The starting design was an antibody Fv that sat against a largely helical face, and the adjoining loops, of a putative two-component system response regulator from Bacteroidota.

Target sequence: MKNKYKIFGIDDEPSVLLIIQHYFKSKFDVKVFNKPADALANMQDGDLPDIIICDLNMPEISGAEFVGLVRSSGFFSSIPLIVLSATDSSEKKIDILNLGADDFMVKPFNPKELEARINSILRRTGKFAIESINE

Starting design: VH: QVQLVQSGAEVKKPGASVKVSCKASGYTFTRYAINWMRQAPGQGLEWMGWIVPRYGIATYADKFQGRVTFTLDTSISTAYMELSRLRSDDTAVYYCARFGFSKPRKTYWGQGTLVTVSS VL: DVVMTQSPLSLPVTLGQPASISCRSSQSLKELFGLTFLHWYLQKPGQSPQLLIYLVSKRASGVPDRFSGSGSGTDFTLKISRVEAEDVGVYYCMQNQKIPRTFGQGTKLEIK

Predicted starting complex, target first:
């Protein structure tokens, strides 16, 4: 069996997690989490994603806080991150990108556009090309 | 059953190298990092670093940087730790471990490998 | 490196009595967005260490509720409300907030 790129999807909204899981499942190894603490626990065990898709506004810990935690970690600091947000605020976008997010998308999003952004980031990291690009 | 089985005890002279193996079974080897620790006689635990099998990426504690190398053979689910330029204060039991911070929160350690460094 | 200092290093306890172990870090383990990466391990006699408490206060799978953890900043505490014979061993705190991961010196809990 061929190793696929791994996606972590983190969002407290079940409908968003369902979209990510169903759209990407055939082409990616997808894991979804409704709590960022569970994603961090998996990463602490060495279950590392190739890219994280993380909601900006979550209870307990915000996406901005999650980005900051990942980027300040000696273990995870280079993992690509795309942040999803319900609002298109230039100030929030700048803040998130300055914290170290690699990209920012406004919800509701087109899964094909998200896929294109994922593939663009993974291509730049020197990872192998994945079949899901042409889906 | 998750199991980590380490190679046997070794006696080495100062300046030599030692390579300890850690064979994993009972789980998908590529899903979890292998951590390496050591415990000198009468002392506590010291983290040496970890290796992520899926990507072959290792991180080393600064104290061991340049002297330790972690490698893998994923075809036999085995991790290796090589420590070079051995000194007498490298005498310790060396452990590999799969930590369990994610559910079901179980941690698995190898049985330990005694490495004795003496002239 | 973050130095983790445990107290006491030897802890004789009467069966059924409470026990408390202190762990102090040389640098503040500030909450990173509500999380502090401070954990406790138990190494029972003749066994390898096992995770007991993670993220300061959360019990690992299968750990009895007589074990609890607390603390923040530089000061952390593991408590056992009623010590049982099976609790004998060496307790370690560990931080993985900074590289390298560092352990305390260990606290050897024994039954009087």
């Amino acid at each position: 069996m061929k190793n696929k790129y791994k996606i972590f999807g983190i969002d407290d909204e079940p409908s968003v997690l369902l979209i990510i899981q169903h759209y990407f499942k055939s082409k990616f190894d997808v894991k979804v989490f409704n709590k960022p603490a569970d994603a961090l626990a998996n990463m602490q065990d060495g279950d590392l994603p190739d890219i994280i898709i993380c909601d900006l506004n979550m209870p307990e810990i915000s996406g901005a806080e999650f980005v900051g935690l990942v980027r300040s970690s000696g273990f995870f600091s280079s993992i690509p991150l795309i942040v999803l947000s319900a609002t298109d605020s230039s100030e929030k976008k700048i803040d998130i990108l300055n914290l170290g997010a690699d990209d920012f998308m406004v919800k509701p999003f087109n899964p094909k556009e998200l896929e294109a952004r994922i593939n663009s980031i993974l291509r730049r990291t020197g990872k192998f090309a994945i079949e899901s690009i042409n889906e | 059953q998750v199991q980590l089985v380490q190679s046997g005890a070794e006696v080495k002279k100062p300046g030599a190298s030692v390579k300890v193996s850690c064979k994993a079974s009972g789980y998908t080897f590529t899903r979890y990092a292998i951590n390496w620790m050591r415990q000198a006689p009468g002392q506590g635990l010291e983290w040496m670093g970890w290796i992520v099998p899926r990507y072959g990426i290792a991180t080393y504690a600064d104290k061991f940087q340049g002297r330790v190398t972690f490698t893998l053979d994923t075809s036999i689910s085995t991790a290796y730790m090589e420590l070079s330029r051995l000194r007498s204060d490298d005498t310790a039991v060396y452990y590999c471990a799969r930590f369990g911070f994610s559910k079901p929160r179980k941690t698995y350690w190898g049985q330990g490998t005694l490495v004795t460094v003496s002239s | 490196d973050v130095v983790m200092t445990q107290s006491p290093l030897s802890l004789p306890v009467t069966l059924g009595q409470p026990a408390s172990i202190s762990c102090r870090s040389s640098q503040s383990l500030k909450e990173l967005f509500g999380l502090t990466f401070l954990h406790w391990y138990l190494q029972k006699p003749g066994q390898s260490p096992q995770l007991l408490i993670y993220l300061v206060s959360k019990r690992a799978s299968g750990v009895p509720d007589r074990f609890s953890g607390s603390g923040s900043g530089t000061d952390f505490t593991l408590k056992i409300s009623r010590v049982e014979a099976e609790d004998v061993g060496v307790y370690y705190c560990m931080q993985n907030q900074k590289i390298p991961r560092t352990f305390g010196q260990g606290t050897k809990l024994e039954i009087k």

Binder residues are marked HC (heavy chain) or LC (light chain) and numbered sequentially along each chain. The HC loops surrounded target Asp45 and reached toward target Lys6 and Asp50, while LC Asn96 and Arg101 hydrogen-bonded to target Gln44. HC Trp47 and Trp50 lay against target Phe75, and LC Leu32 and Phe33 against target Leu69. All structures and outcomes described here were computed, and none was measured in the laboratory.

The first design combined HC Y55H with LC N96S, and predicted binding improved. In CDR-H2, the tyrosine had hydrogen-bonded to target Asp50 and the backbone of target Leu48, whereas histidine only grazed Leu48. In CDR-L3, serine kept the hydrogen bond to target Gln44 and added one through its backbone. The shorter residue may have let the loop settle closer, although neither substitution was tested alone. This design became the current lead.

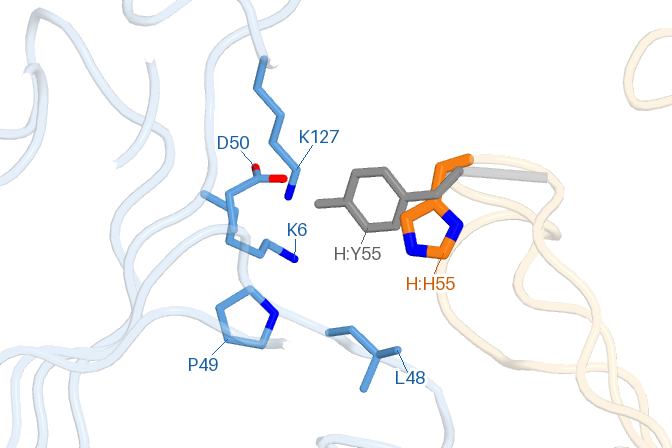
HC Y55H near target Leu48 and Asp50, with the old side chain gray, the new one orange and target residues blue. Here and below, any dashes link polar atoms that lie close in one sampled model; only those that persist from model to model count as bonds in the text.

For HC F101Q with LC F33V, the prediction was, in short, far worse. The HC phenylalanine had rested on target Ala41, Gln44 and Asp45, and the LC one on target Ile61 and Leu69. The variant could not be placed reliably, so the loss of nonpolar surface remained only a plausible cause.

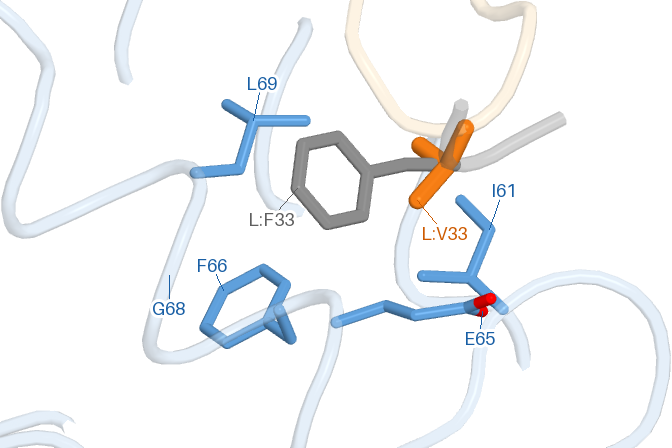
LC F33V beside target Ile61, Glu65 and Leu69.

With HC A33N and F101N, the binder was predicted to hold the target far less avidly. Both original residues had hydrogen-bonded through their backbones to target Asp45. No trustworthy pose emerged to show new contacts. As before, a polar amide had replaced HC Phe101, which suggested, without proving, that its ring mattered.

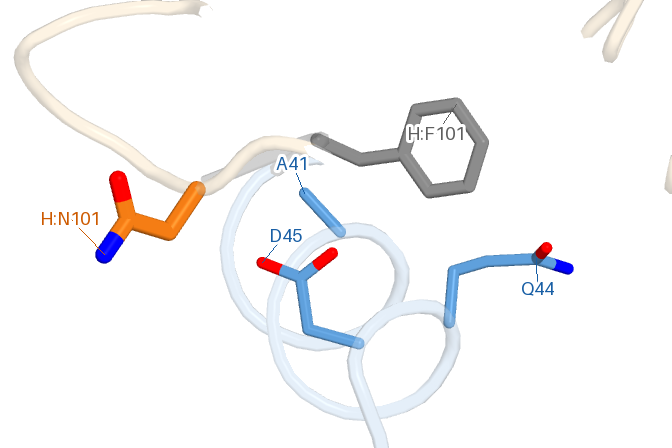
HC F101N, laid onto the earlier design's pose, beside target Ala41, Gln44 and Asp45.

Given HC A33T and W50I, the binder was expected to bind much worse. Threonine touched target Gly46 but lost alanine's backbone bond to target Asp45. Isoleucine still met target Phe75 but no longer covered target Gln44 and Gly46, and HC Trp47 lost its own contact with Phe75. A broad indole probably spanned this surface better than a branched aliphatic group could.

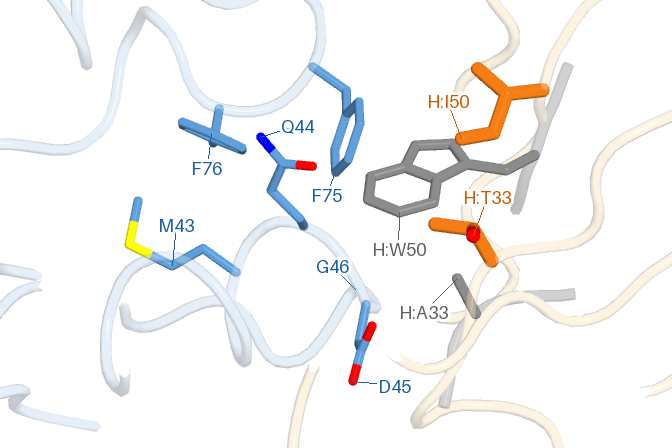
HC W50I and A33T near target Gln44, Asp45, Gly46 and Phe75.

Modelled binding, given LC S96A and R101M, dropped. Alanine kept only the backbone bond to target Gln44, and methionine preserved arginine's packing against target Phe75 but none of its hydrogen bonding to Gln44. The target's amide appeared to need polar partners in CDR-L3.

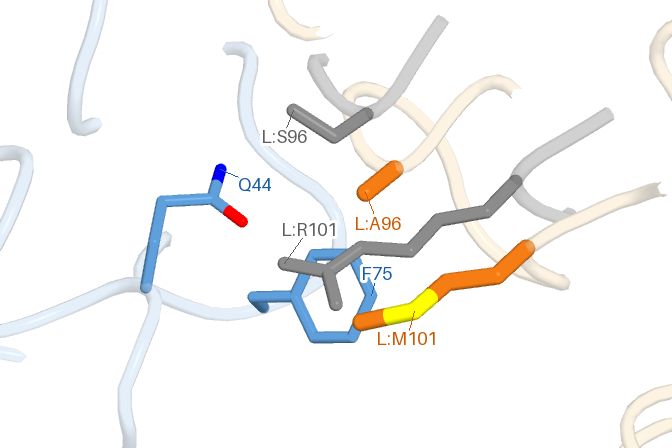
LC R101M and S96A beside target Gln44 and Phe75.

HC A33G with F99L left predicted binding about unchanged. Glycine retained the backbone bond to target Asp45, which required no side chain, and leucine brushed that residue as lightly as phenylalanine had. A new salt bridge from HC Arg105 to target Asp38 brought no evident net gain, and the current lead was kept.

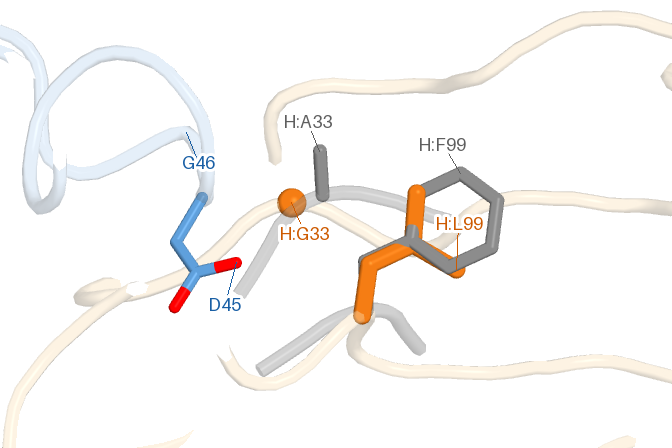
HC A33G and F99L near target Asp45 and Gly46.

HC G100Y with the reversion LC S96N could be summed up as far worse in prediction. Glycine's backbone bond to target Asp45 and serine's bonds to target Gln44 gave way to glancing contacts, and LC Arg101 also lost a bond to Gln44. Since the asparagine had bonded to that residue in the starting design, the bulky tyrosine may have displaced the loops.

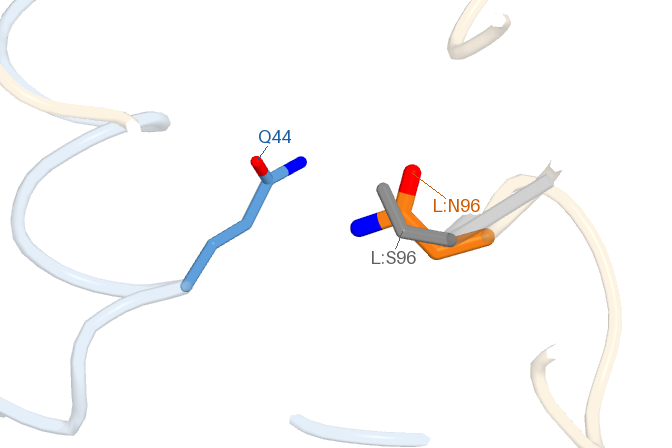
LC S96N beside target Gln44.

With HC R31H and A33Y, the modelled binder bound far less avidly. Histidine relieved a like-charge approach to target Lys31 and made a backbone bond to target Asp47. Tyrosine kept the bond to target Asp45 and spread over target Gln44, Gly46 and Phe75. However, HC Trp50 and Trp47 lost contacts on that same surface, suggesting that the new ring competed with them for space.

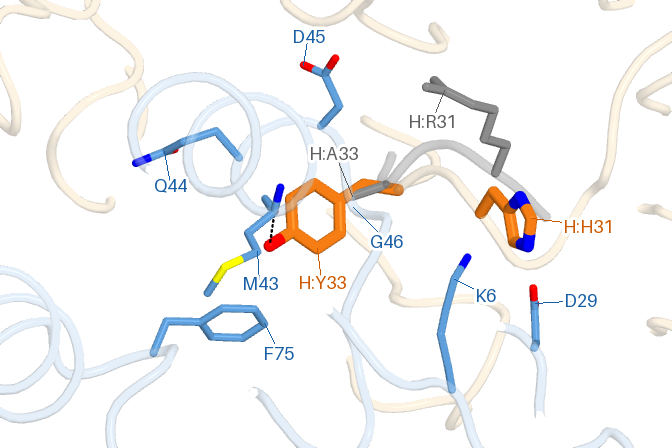
HC A33Y and R31H near target Lys6, Gln44, Asp45 and Phe75.

When given HC T30L and LC I99T, the binder was expected to bind better. HC Thr30 had made no stable contact, and leucine just reached target Asn3. The LC threonine lay against target Gly74 and Phe75, as isoleucine had, while LC Ser96 lost its backbone bond to target Gln44. These contacts did not explain the gain. Both substitutions entered the current lead.

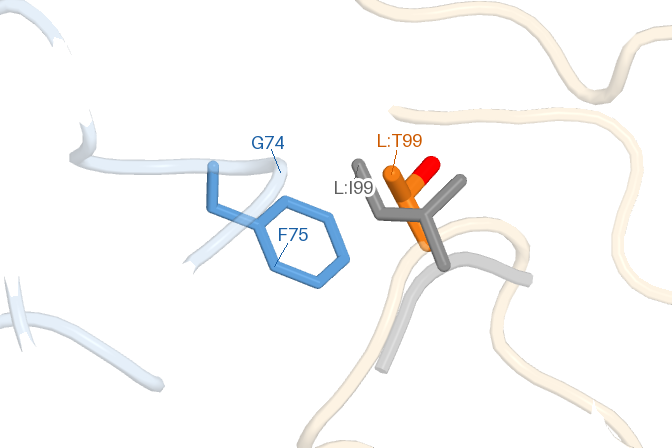
LC I99T beside target Gly74 and Phe75.

Computed binding with HC H55K and LC F33I fell. Lysine formed a salt bridge to target Asp50, which histidine had only skimmed. Isoleucine retained target Ile61, Glu65 and Leu69 but lacked phenylalanine's reach to target Pro36, Leu40 and Phe66. Poorer coverage of this hydrophobic patch may have outweighed the new charge pair.

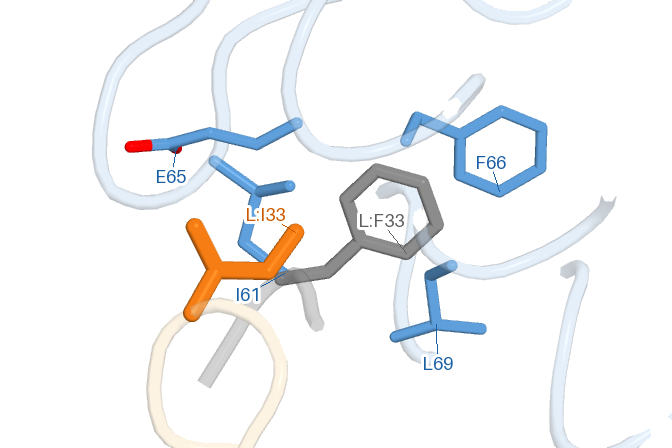
LC F33I near target Ile61, Phe66 and Leu69, with the old binder laid onto the new pose.

HC R54I with LC L32I greatly weakened predicted binding relative to the current lead. Arginine had lain along target Lys6, bonded to the backbone of target Leu48 and paired with target Asp50; the shorter, nonpolar isoleucine made no lasting contact. On the LC, isoleucine scarcely reached target Leu69, where leucine had packed. Either loss could have contributed.

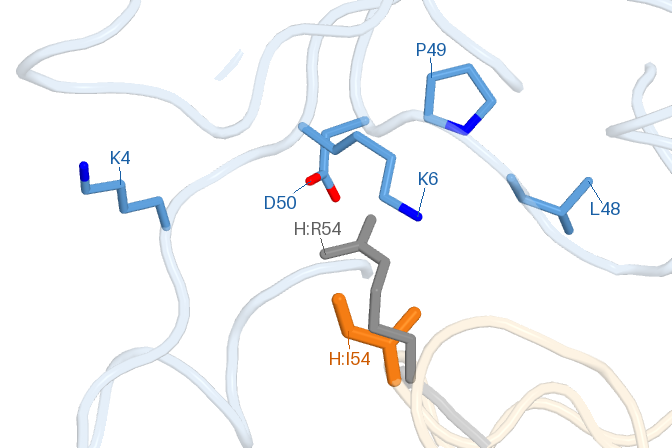
HC R54I near target Lys6, Leu48 and Asp50.

In a word, the prediction for HC R31D with LC F33L was better. Arginine had sat near the like charge of target Lys31, whereas aspartate formed a salt bridge with target Lys6, albeit close to target Asp29 and Asp47. Leucine kept the hydrophobic patch covered, exchanging target Glu65 for Ala37. Both changes plausibly improved the chemical match, although HC Arg54 lost its salt bridge to target Asp50. The pair was carried forward.

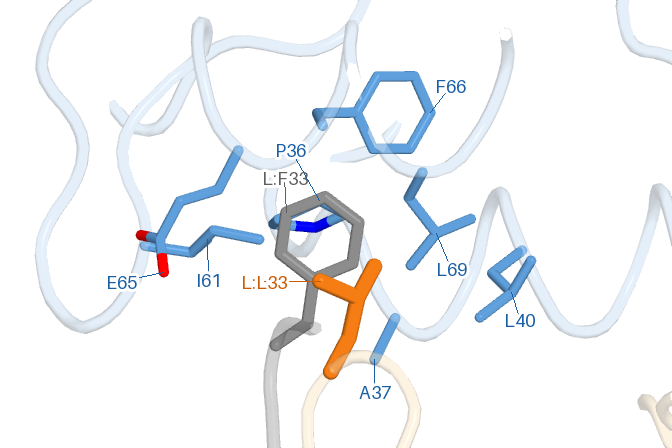
LC F33L among target Pro36, Ala37, Leu40, Ile61, Phe66 and Leu69.

With HC F99H and the reversion LC L33F, the binder was modelled as binding much less avidly. The restored ring missed target Pro36, Ala37, Leu40 and Phe66, and both HC Ser102 and LC Phe37 drew away from target Ala41. Histidine, like its predecessor, hardly met target Asp45. Because earlier leads had accommodated LC Phe33, an indirect effect of the HC substitution on loop shape seemed possible.

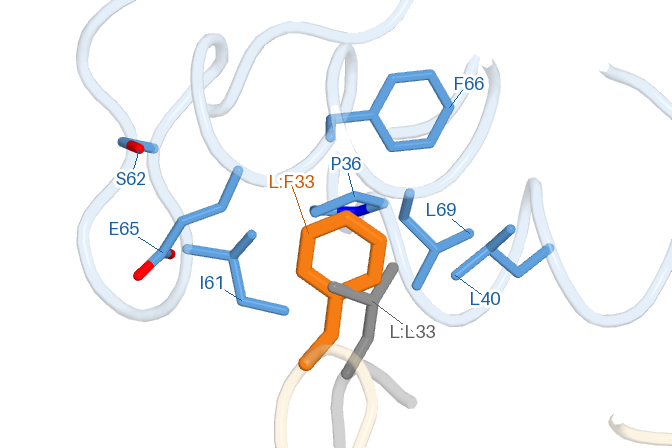
LC L33F near target Pro36, Leu40, Ile61 and Leu69.

Given HC F99Y and LC L32I, the binder was expected to bind far worse. Tyrosine remained at the margin of target Asp45, and isoleucine kept target Leu69 while adding target Leu40. LC Ser96 regained a bond to target Gln44, and LC Phe37 lost target Ala41. Such modest shifts did not account for so large a decline.

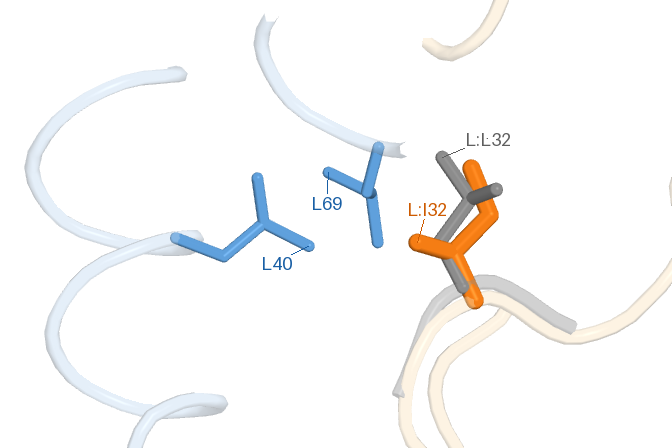
LC L32I beside target Leu40 and Leu69.

Predicted binding, given HC S102G and LC L35M, stayed roughly level. Glycine kept the backbone bond to target Asp45 but lost serine's side-chain bond and its packing against target Ala41 and Asn42. Methionine extended leucine's contact with target Ala37 to Leu40 and Ala41, perhaps compensating. Neither substitution was retained.

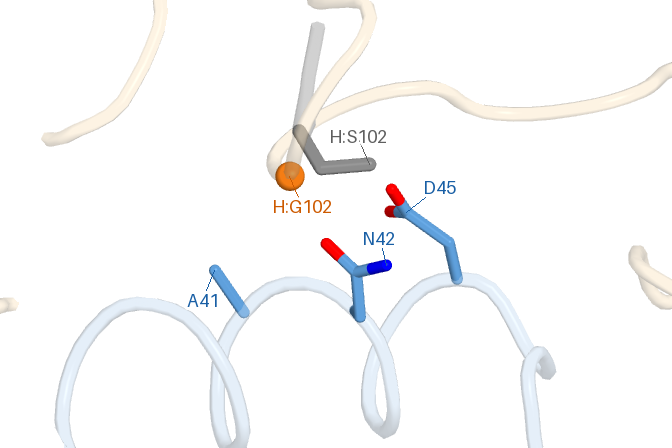
HC S102G beside target Ala41, Asn42 and Asp45.

The best design overall carried HC T30L, R31D and Y55H with LC F33L, N96S and I99T. It was predicted to bind far better than the starting design, and its interface was modelled with confidence.

Final design: VH: QVQLVQSGAEVKKPGASVKVSCKASGYTFLDYAINWMRQAPGQGLEWMGWIVPRHGIATYADKFQGRVTFTLDTSISTAYMELSRLRSDDTAVYYCARFGFSKPRKTYWGQGTLVTVSS VL: DVVMTQSPLSLPVTLGQPASISCRSSQSLKELLGLTFLHWYLQKPGQSPQLLIYLVSKRASGVPDRFSGSGSGTDFTLKISRVEAEDVGVYYCMQSQKTPRTFGQGTKLEIK

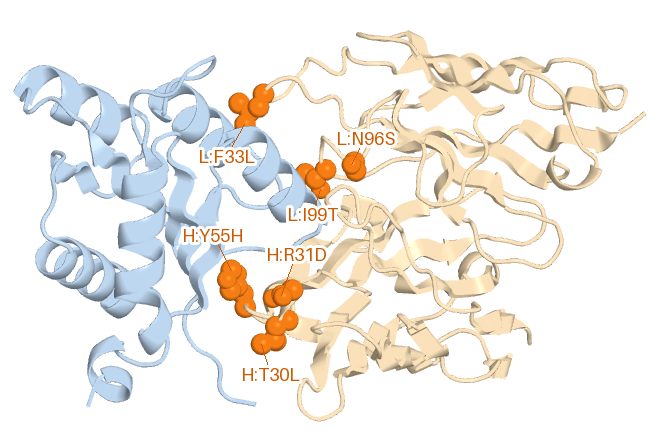
The final complex, with the target pale blue, the binder pale orange and side chains that differ from the start as orange spheres.

Because substitutions came in pairs, preferences at single positions remained inferences. The predictions favored a polar center, with target Gln44 held by LC Arg101 alongside a small polar residue at LC 96, and target Asp45 held by the backbones of HC 33, 101 and 102. Alanine or glycine suited HC 33, and glycine HC 100. Around this center they favored HC Trp47 and Trp50 against target Phe75, phenylalanine at HC 101, and leucines at LC 32 and 33 on the hydrophobic patch around target Leu69. At the charged edge, they favored HC Asp31 opposite target Lys6 and the long, hydrogen-bonding HC Arg54. They disfavored added bulk at HC 33 or 100, polar replacements at HC 99 or 101, beta-branched residues at LC 32 or 33, and nonpolar replacements for HC Arg54 or LC Arg101.